# Molecular recognition of a nitroreductase by a nanobody

The starting design is a 117-residue nanobody (VHH) set against a nitroreductase from the Terrabacteria group. All structures and binding outcomes here are computed predictions, not experimental measurements.

Target sequence: MTTPDQATQERLRQFFKKYLNRFMLLMWRLGFGSYLNRPELSGRIMVLTHTGRKTGLRRQTPVNFAIVEGDVYCVAGFGGISDWYRNILADPQVEVWLPEGWWAGIAENISDNPQRIHIIRQVMIASGFAARLAGIDPLRISAEQLAKVSASYPLIHIRRLEARTGLGGPGDLAWVWPWTTAILVILLLFRPRSRRSQ

Starting nanobody: EVQLVESGGGLVQPGGSLRLSCAASGGTSSYLGMGWFRQAPGKEREFVAAIFRRTGRTAYADSVKGRFTISADNSKNTAYLQMNSLKPEDTAVYYCAKYTKGLRYDWGQGTLVTVSS

Co-folded model of the target and the binder:
């Protein structure tokens, strides 16, 4: 029997997954992706493009990330069920929208890398408030304890390949702002004069 | 165990061509794709090219795009790397890689490619 709090939490989680992702994606397309990178709150966020394992359709998911020595990392399984992780297991070809650009890439599991714990710590630091909600203080936790609590988390490296530009990427709708501004300026400059002169 | 056997390496003059082959043997395990990495002395191993089994799509490092072509014969579990317009910067040990469903690589022994006058 599910308590009312558990049912409420699950309903809220489903709401955020559906609508917040759509809103975040629109904000990225309008050129506001940098506002979604608040290390103090939501942390650093990239948009991961992946292929639906059952549908074959292009899917995009906001994911917390860190850059360590020039390489892009994220952690799967942190904070619940991860459809994007299941999708990249079937098709590891991805794209990422970063604050710095847009890249094609390949997802790699490096959970057996000797630097795993260091990299996971950096991703958790970059995840902002999320690590502390999970009961982890990434600045204070010992390496041994971090290895224990993160033992089941896949560490994913995104090997960036070619940079992408153009239609379908971040900021591809930003053209609306200069045109909207120009139209408003024209309307404001001429509206009162035409009425009075006549 | 899966064994990856590379062939086709050697010495070639700048502007020349080589074709590398990589055959996967002893395995019936599914895999997501095959590819090539290279490692020059004193440098980290770097991605060169990959071909993915499910989609047939290819991916190339910027440094080799337009010069190298990866292909596959899935009936023989073999990947090929056609390397054209070779430069001294391409000198490296070339490793075949099989990309497993765990999102990890199985590596071959490597084959040396030297581009020099």
């Amino acid at each position: 029997m599910t308590t009312p709090d558990q049912a409420t939490q699950e309903r809220l989680r489903q709401f955020f997954k559906k609508y917040l992702n759509r809103f975040m994606l629109l904000m990225w397309r309008l050129g506001f992706g940098s506002y979604l990178n608040r290390p103090e709150l939501s942390g650093r966020i990239m948009v991961l493009t992946h292929t639906g394992r059952k549908t074959g359709l292009r899917r995009q998911t906001p994911v917390n990330f860190a850059i360590v020595e020039g390489d892009v990392y994220c952690v799967a399984g942190f904070g619940g069920i991860s459809d994007w992780y299941r999708n990249i297991l079937a098709d590891p070809q991805v794209e990422v929208w970063l604050p710095e650009g847009w890249w094609a890439g390949i997802a790699e599991n490096i959970s057996d890398n000797p630097q795993r714990i260091h990299i996971i710590r950096q991703v958790m630091i970059a995840s902002g408030f999320a690590a502390r909600l999970a009961g982890i203080d990434p600045l204070r936790i010992s390496a041994e304890q971090l290895a224990k609590v993160s033992a089941s988390y896949p560490l994913i490296h995104i090997r960036r390949l070619e940079a992408r530009t153009g239609l379908g990427g971040p900021g591809d709708l930003a053209w609306v702002w200069p045109w909207t501004t120009a139209i408003l300026v024209i309307l404001l400059l001429f509206r009162p004069r035409s009425r009075r002169s006549q | 165990e899966v064994q990856l056997v590379e062939s086709g390496g050697g010495l070639v003059q700048p502007g020349g061509s080589l074709r590398l082959s990589c055959a996967a043997s002893g395995g019936t395990s599914s895999y997501l794709g095959m590819g090539w990495f290279r490692q020059a002395p004193g440098k980290e191993r770097e991605f060169v090219a990959a071909i993915f089994r499910r989609t047939g799509r290819t991916a190339y490092a910027d440094s080799v795009k337009g010069r190298f072509t990866i292909s596959a014969d899935n009936s023989k579990n073999t990947a090929y790397l056609q390397m054209n317009s070779l430069k001294p910067e391409d000198t490296a040990v070339y490793y075949c890689a099989k990309y497993t469903k765990g999102l990890r690589y199985d590596w071959g022994q490597g084959t040396l490619v030297t581009v020099s006058s």

Numbering is sequential along each chain and follows no antibody scheme.

The nanobody covers several target strands and an adjoining helix and loop. In CDR3, Leu103 rests against the target's Ile88, Leu89, Glu108 and Asn109, and Tyr105 hydrogen-bonds to Glu108. In CDR2, Phe52 lies over the target's Pro92, Gln93 and Ile106, Arg54 forms a salt bridge with Asp91, and Thr55 and Arg57 meet Gln93. Framework residues Phe37 and Phe47 lean on the target's Arg159.

Each step alters the nanobody of the best design so far, called the parent.

## 1. Tyr99Leu + Gly102Thr

With Tyr99Leu + Gly102Thr, the design is expected to be a stronger binder, and it becomes the parent. In CDR3, Tyr99 lies against the target's Pro92 and Ile106 and hydrogen-bonds to the Ala107 backbone; leucine keeps only Pro92. Gly102 merely grazes the target's Asn109, whereas Thr102 hydrogen-bonds to it through its own backbone. Threonine may steady the loop, but neither substitution is tested alone.

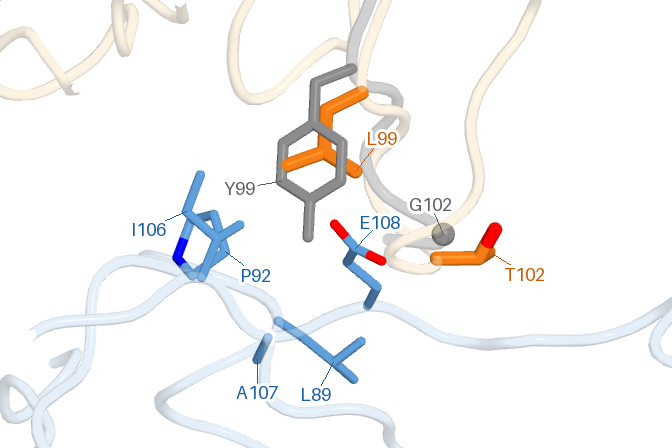
Tyr99Leu + Gly102Thr near target Pro92, Ile106 and Ala107, with old side chains gray, new ones orange and target residues blue. In every panel, a dashed line is a polar contact in that particular model; the description keeps to bonds found in a majority of the models.

## 2. Arg104Leu

Arg104Leu makes the design less likely to bind, by the model, and the parent stays. Both side chains rest on the target's Asn109, so the contacts do not explain the decline. Arginine's charge may suit this polar edge, near the target's Asp112, better than a hydrocarbon does.

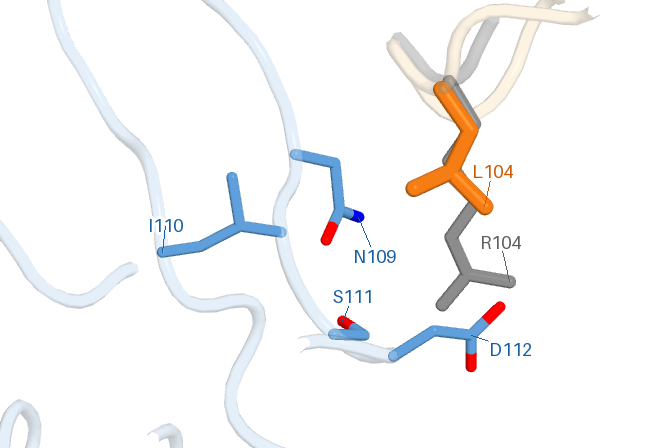
Arg104Leu beside target Asn109, Ser111 and Asp112.

## 3. Arg54Tyr + Tyr105His

The pair Arg54Tyr + Tyr105His is expected to give a much weaker binder and is dropped. In the parent, Arg54 pairs with the target's Asp91, and Tyr105 both touches and hydrogen-bonds to Glu108. The variant has no reliable placement. Tyrosine cannot supply arginine's charge, and histidine has less reach than tyrosine, so either could be responsible.

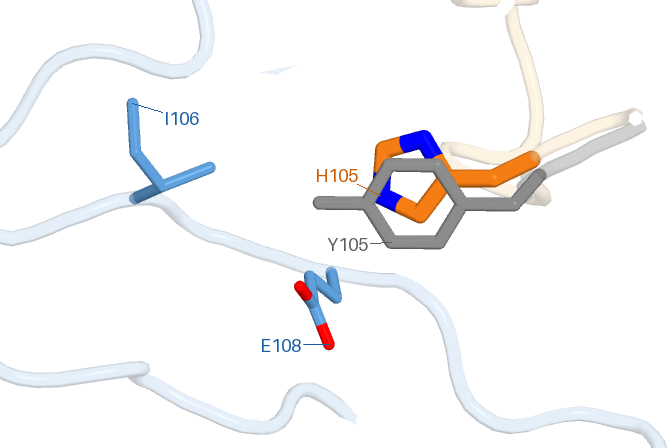
Tyr105His with target Ile106 and Glu108.

## 4. Arg57Lys + Tyr105Arg

After Arg57Lys + Tyr105Arg, binding is far less likely, by the model, and the parent stands. The nanobody docks differently. Arg57's hydrogen bond to the target's Gln93 is gone, and Lys57 only brushes Arg159. Position 105 leaves the target's Glu108 for a salt bridge with Asp91 and a hydrogen bond to Gln93. Attractive new pairings need not make up for a lost arrangement.

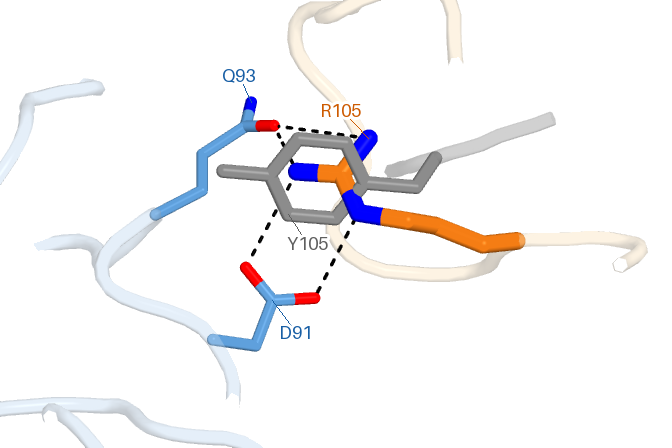
Tyr105Arg with target Asp91 and Gln93, the old binder overlaid on the new pose.

## 5. Phe52Leu + Leu99Pro

Phe52Leu + Leu99Pro yields what is expected to be a far weaker binder, so neither is kept. Both parent residues touch the target's Pro92, and Phe52 also covers Gln93 and Ile106. No trustworthy pose emerges for the variant. Leucine lacks the broad aromatic face, while proline restricts the backbone and may distort CDR3.

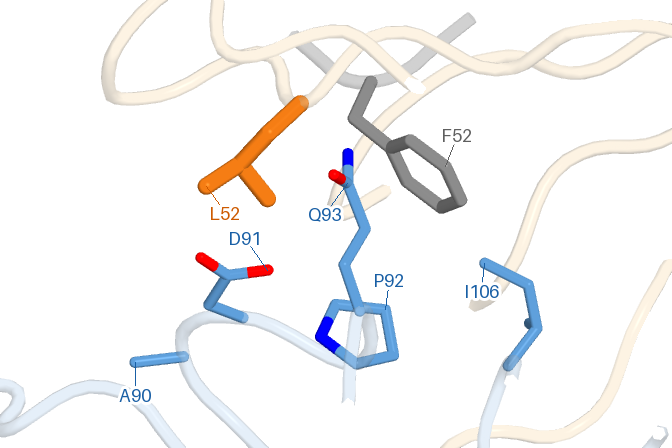
Phe52Leu near target Pro92, Gln93 and Ile106.

## 6. Phe52Asn + Leu103Ile

Combining Phe52Asn with Leu103Ile leaves the design much less likely to bind, by the model, and the parent is retained. The variant's position is uncertain. Asparagine puts a small polar group where a ring covered the target's Pro92 and Ile106. Isoleucine branches closer to the backbone than leucine, which could upset both the fit against the target's Ile88 and Leu89 and the main-chain hydrogen bond with Asn109.

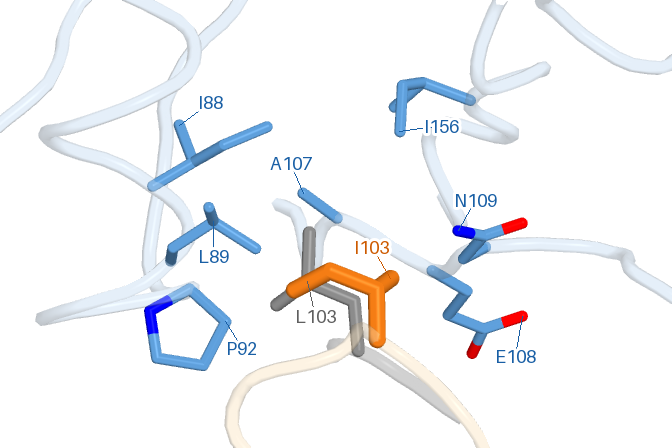
Leu103Ile near target Ile88, Leu89 and Asn109, the variant overlaid on the earlier design's pose.

## 7. Tyr105Ile

Tyr105Ile is expected to make a much weaker binder and is set aside. Isoleucine touches the target's Glu108 and Arg159 but has no hydroxyl to hydrogen-bond with Glu108.

Elsewhere, the nanobody's Phe47 leaves the target's Ile106 and Arg159, its Arg57 loses the hydrogen bond to Gln93, and its Asp62 approaches the like-charged Glu162. A new salt bridge from Arg104 to the target's Asp112 does not compensate. Tyr105 may therefore help position the whole interface.

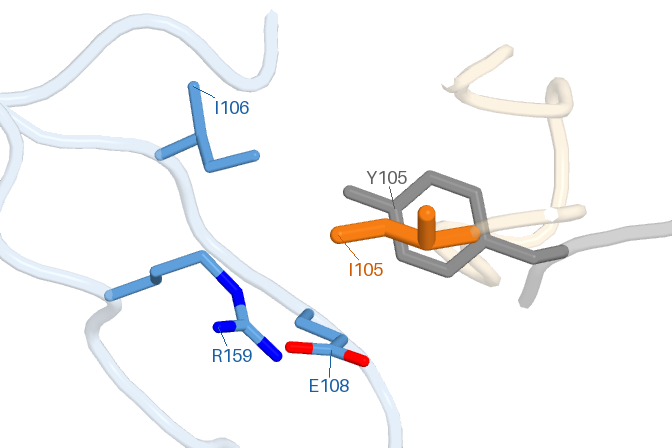
Tyr105Ile with target Ile106, Glu108 and Arg159.

## 8. Tyr105Asp

By the model, Tyr105Asp is far less likely to bind, and tyrosine stays. No dependable pose is found. Aspartate is short and would place a negative charge near the target's Glu108. Repulsion may contribute, but neutral isoleucine also fares poorly, which points to the loss of tyrosine's ring and hydroxyl.

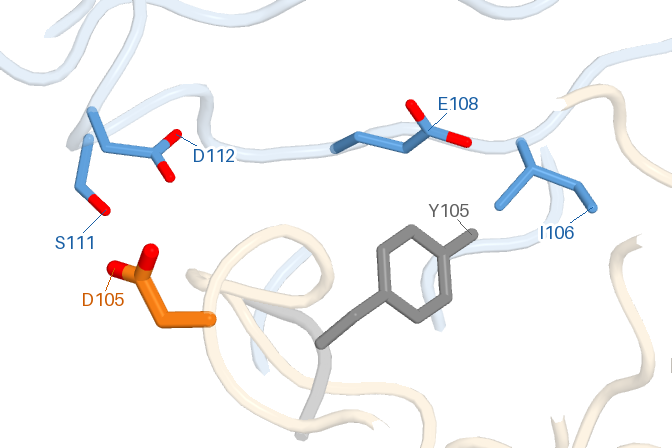
Tyr105Asp near target Ile106 and Glu108, the variant overlaid on the earlier design's pose.

## 9. Lys101Glu

A weaker binder is expected from Lys101Glu, so the parent is unchanged. Either residue at this CDR3 position only skims the target's Leu89, leaving no direct explanation. The charge reversal might be unwelcome at longer range, since the site includes the target's acidic Asp91 and Glu108.

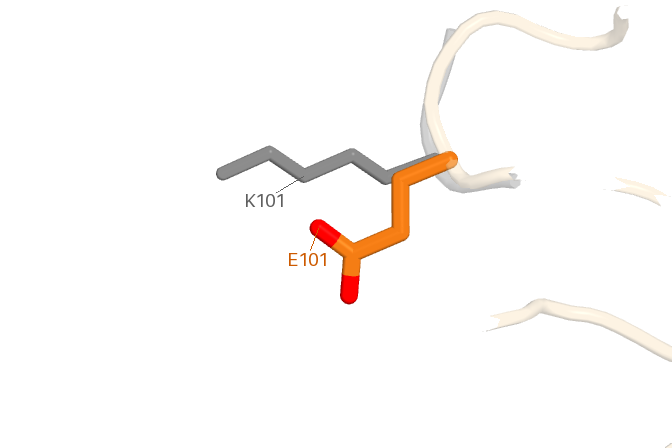
Lys101Glu, with no target residue near enough to be drawn.

## 10. Leu103Trp + Arg104Lys

With Leu103Trp + Arg104Lys, the model makes binding much less likely, and both are discarded. The variant cannot be placed with confidence. Leu103 nestles among the target's Ile88, Leu89, Pro92, Glu108 and Asn109, where tryptophan may be too bulky. Lysine preserves the charge of Arg104, which rests on Asn109, but its own effect cannot be separated.

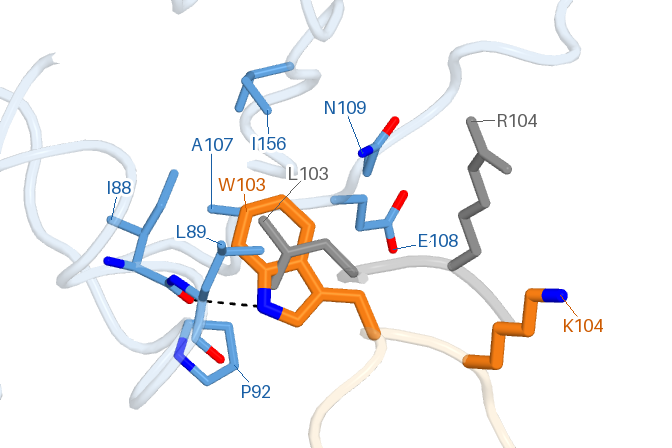
Leu103Trp + Arg104Lys near target Ile88, Leu89, Pro92 and Asn109.

## 11. Thr55Leu + Arg104Gly

The Thr55Leu + Arg104Gly variant is expected to be a weaker binder and is not carried forward. Leucine cannot make Thr55's hydrogen bond to the target's Gln93, and glycine has no side chain to lay on Asn109. Neither keeps a consistent contact. The nanobody's Arg54 gains a hydrogen bond to the backbone of target Gly52, apparently too little to offset the losses.

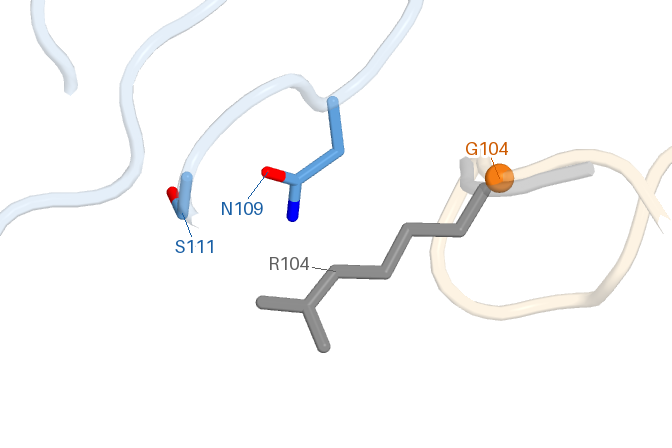
Arg104Gly beside target Asn109 and Ser111.

## 12. Phe52Leu + Ala59Val

Phe52Leu + Ala59Val in CDR2 is far less likely to bind, by the model, and the parent remains. Leu52 keeps the target's Gln93 but loses Pro92 and Ile106. Val59 presses on the target's Ile106 and Leu161, which alanine only grazes. The missing ring is a plausible cause, as in steps 5 and 6, although valine could also crowd the interface.

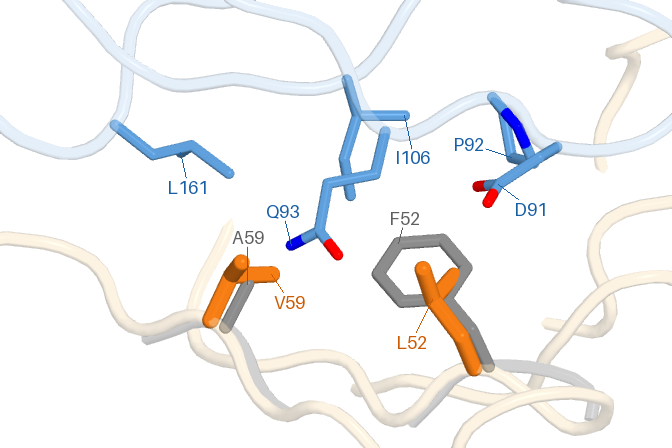
Phe52Leu + Ala59Val with target Pro92, Gln93, Ile106 and Leu161.

## 13. Arg57Ile + Arg104Pro

Arg57Ile + Arg104Pro is expected to produce a far weaker binder, and neither is adopted. The model settles on no credible pose. Isoleucine cannot reproduce Arg57's hydrogen bond to the target's Gln93. Proline removes the arginine resting on the target's Asn109 and may bend the backbone beside Leu103. Both also remove a positive charge.

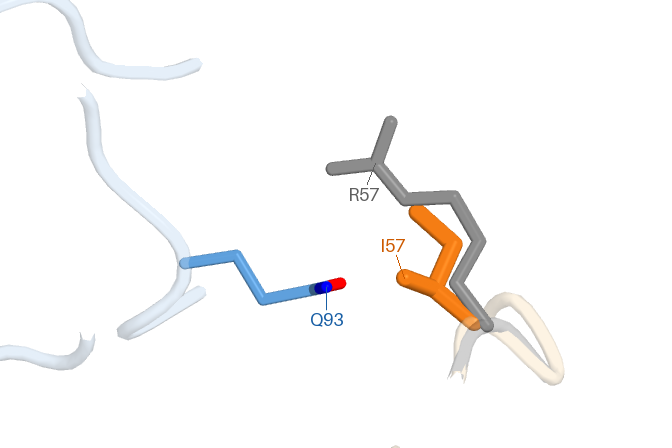
Arg57Ile near target Gln93, the variant overlaid on the earlier design's pose.

## 14. Gly33Ile

Gly33Ile makes the design more likely to bind, by the model, and this variant becomes the parent. Glycine at this CDR1 position has no lasting contact, whereas isoleucine reaches the target's Pro92 and Ile106, probably filling space over a nonpolar patch. The gain comes even though the nanobody's Phe52 releases Pro92 and its Phe47 releases Ile106 and Arg159.

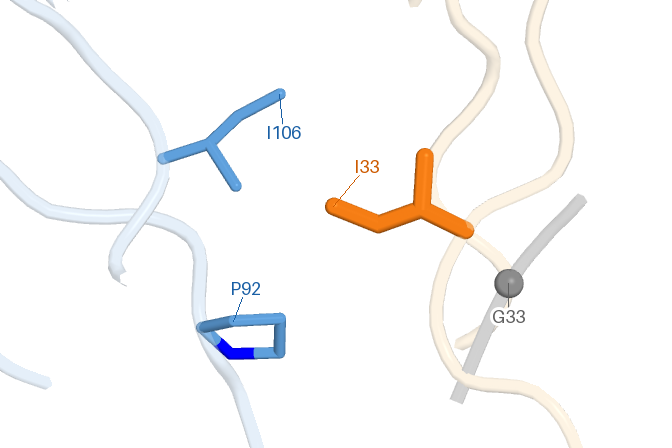
Gly33Ile with target Pro92 and Ile106.

## 15. Ala59Gly + Lys101Arg

A stronger binder is expected from Ala59Gly + Lys101Arg, and both pass into the parent. Position 59 still only skims the target's Leu161, while Arg101 lightly touches Ala90 as well as Leu89. Clearer changes occur elsewhere: the nanobody's Leu32 meets the target's Ala90, Phe47 regains Arg159, and Phe52 reaches Leu161. The surfaces may settle closer, but neither substitution can be credited alone.

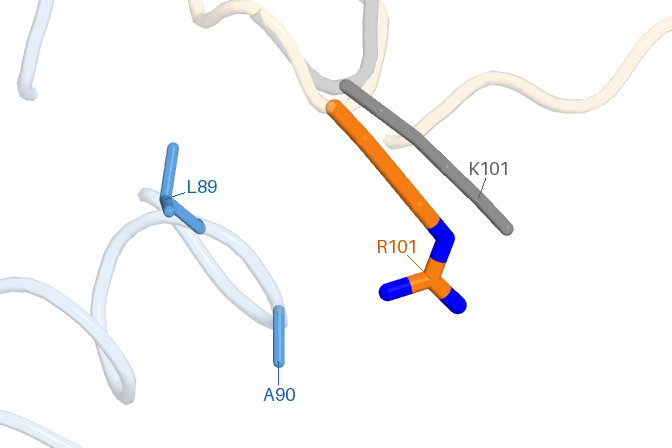
Lys101Arg beside target Leu89 and Ala90.

## 16. Arg54Lys + Tyr105Glu

Arg54Lys + Tyr105Glu leaves the design much less likely to bind, by the model, so the parent is kept. The variant has no reliable pose. In the parent, Arg54 pairs with the target's Asp91 and hydrogen-bonds to Thr51, an arrangement lysine may not manage with a single amino group. Glutamate replaces the tyrosine bonded to the target's Glu108 with a like charge.

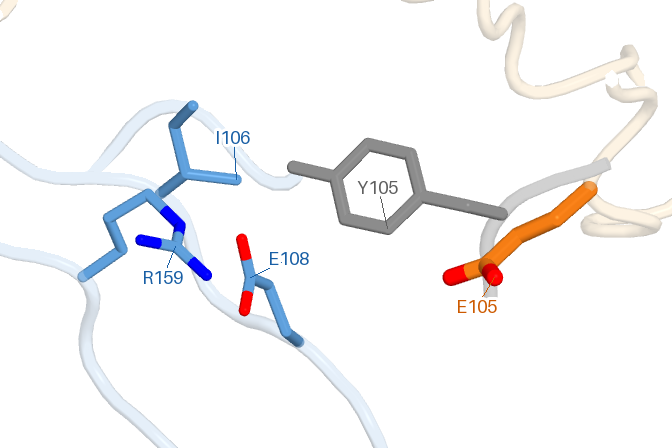
Tyr105Glu near target Ile106, Glu108 and Arg159, the variant overlaid on the earlier design's pose.

## What the predictions favor

The best design comes from step 15 and carries Gly33Ile + Ala59Gly + Tyr99Leu + Lys101Arg + Gly102Thr. It is expected to be a much stronger binder than the starting design, and its interface is modelled with confidence.

Final nanobody: EVQLVESGGGLVQPGGSLRLSCAASGGTSSYLIMGWFRQAPGKEREFVAAIFRRTGRTGYADSVKGRFTISADNSKNTAYLQMNSLKPEDTAVYYCAKLTRTLRYDWGQGTLVTVSS

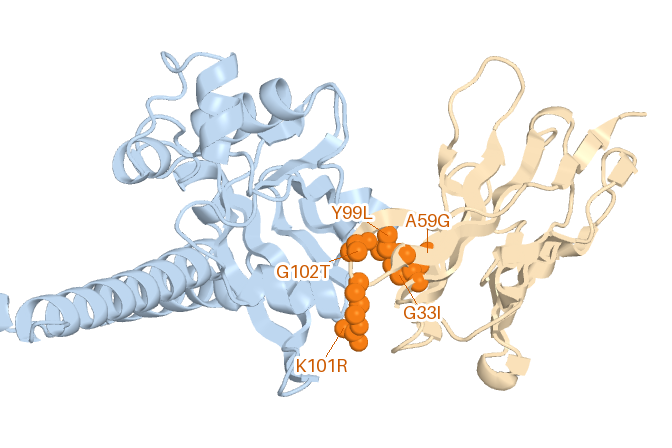
The final complex, with the target pale blue, the nanobody pale orange and side chains that differ from the start as orange spheres.

The predictions favor nonpolar cover for the target's Pro92 and Ile106. The nanobody's Ile33 touches both, flanked by Leu32 and Leu99 on Pro92 and the Phe52 ring on Ile106. Leu103 fits against the target's Ile88 and Leu89 while its backbone bonds to Asn109, and the framework's Phe37 and Phe47 rest on Arg159.

Around this patch, the predictions favor specific polar partners: nanobody Tyr105 for the target's Glu108, Arg54 for Asp91 and Thr51, Thr55 for Gln93, and Arg104 alongside Asn109. The case for Arg57 is less clear, as it ends up near the target's like-charged Arg164.

The clearest things to avoid in the nanobody are replacing Tyr105, putting leucine at 104 and putting glutamate at 101. Variants that shrink Phe52, reshape Leu103, replace Arg54 or introduce proline into CDR3 also fare poorly in prediction, though each carries a second substitution that may share the responsibility.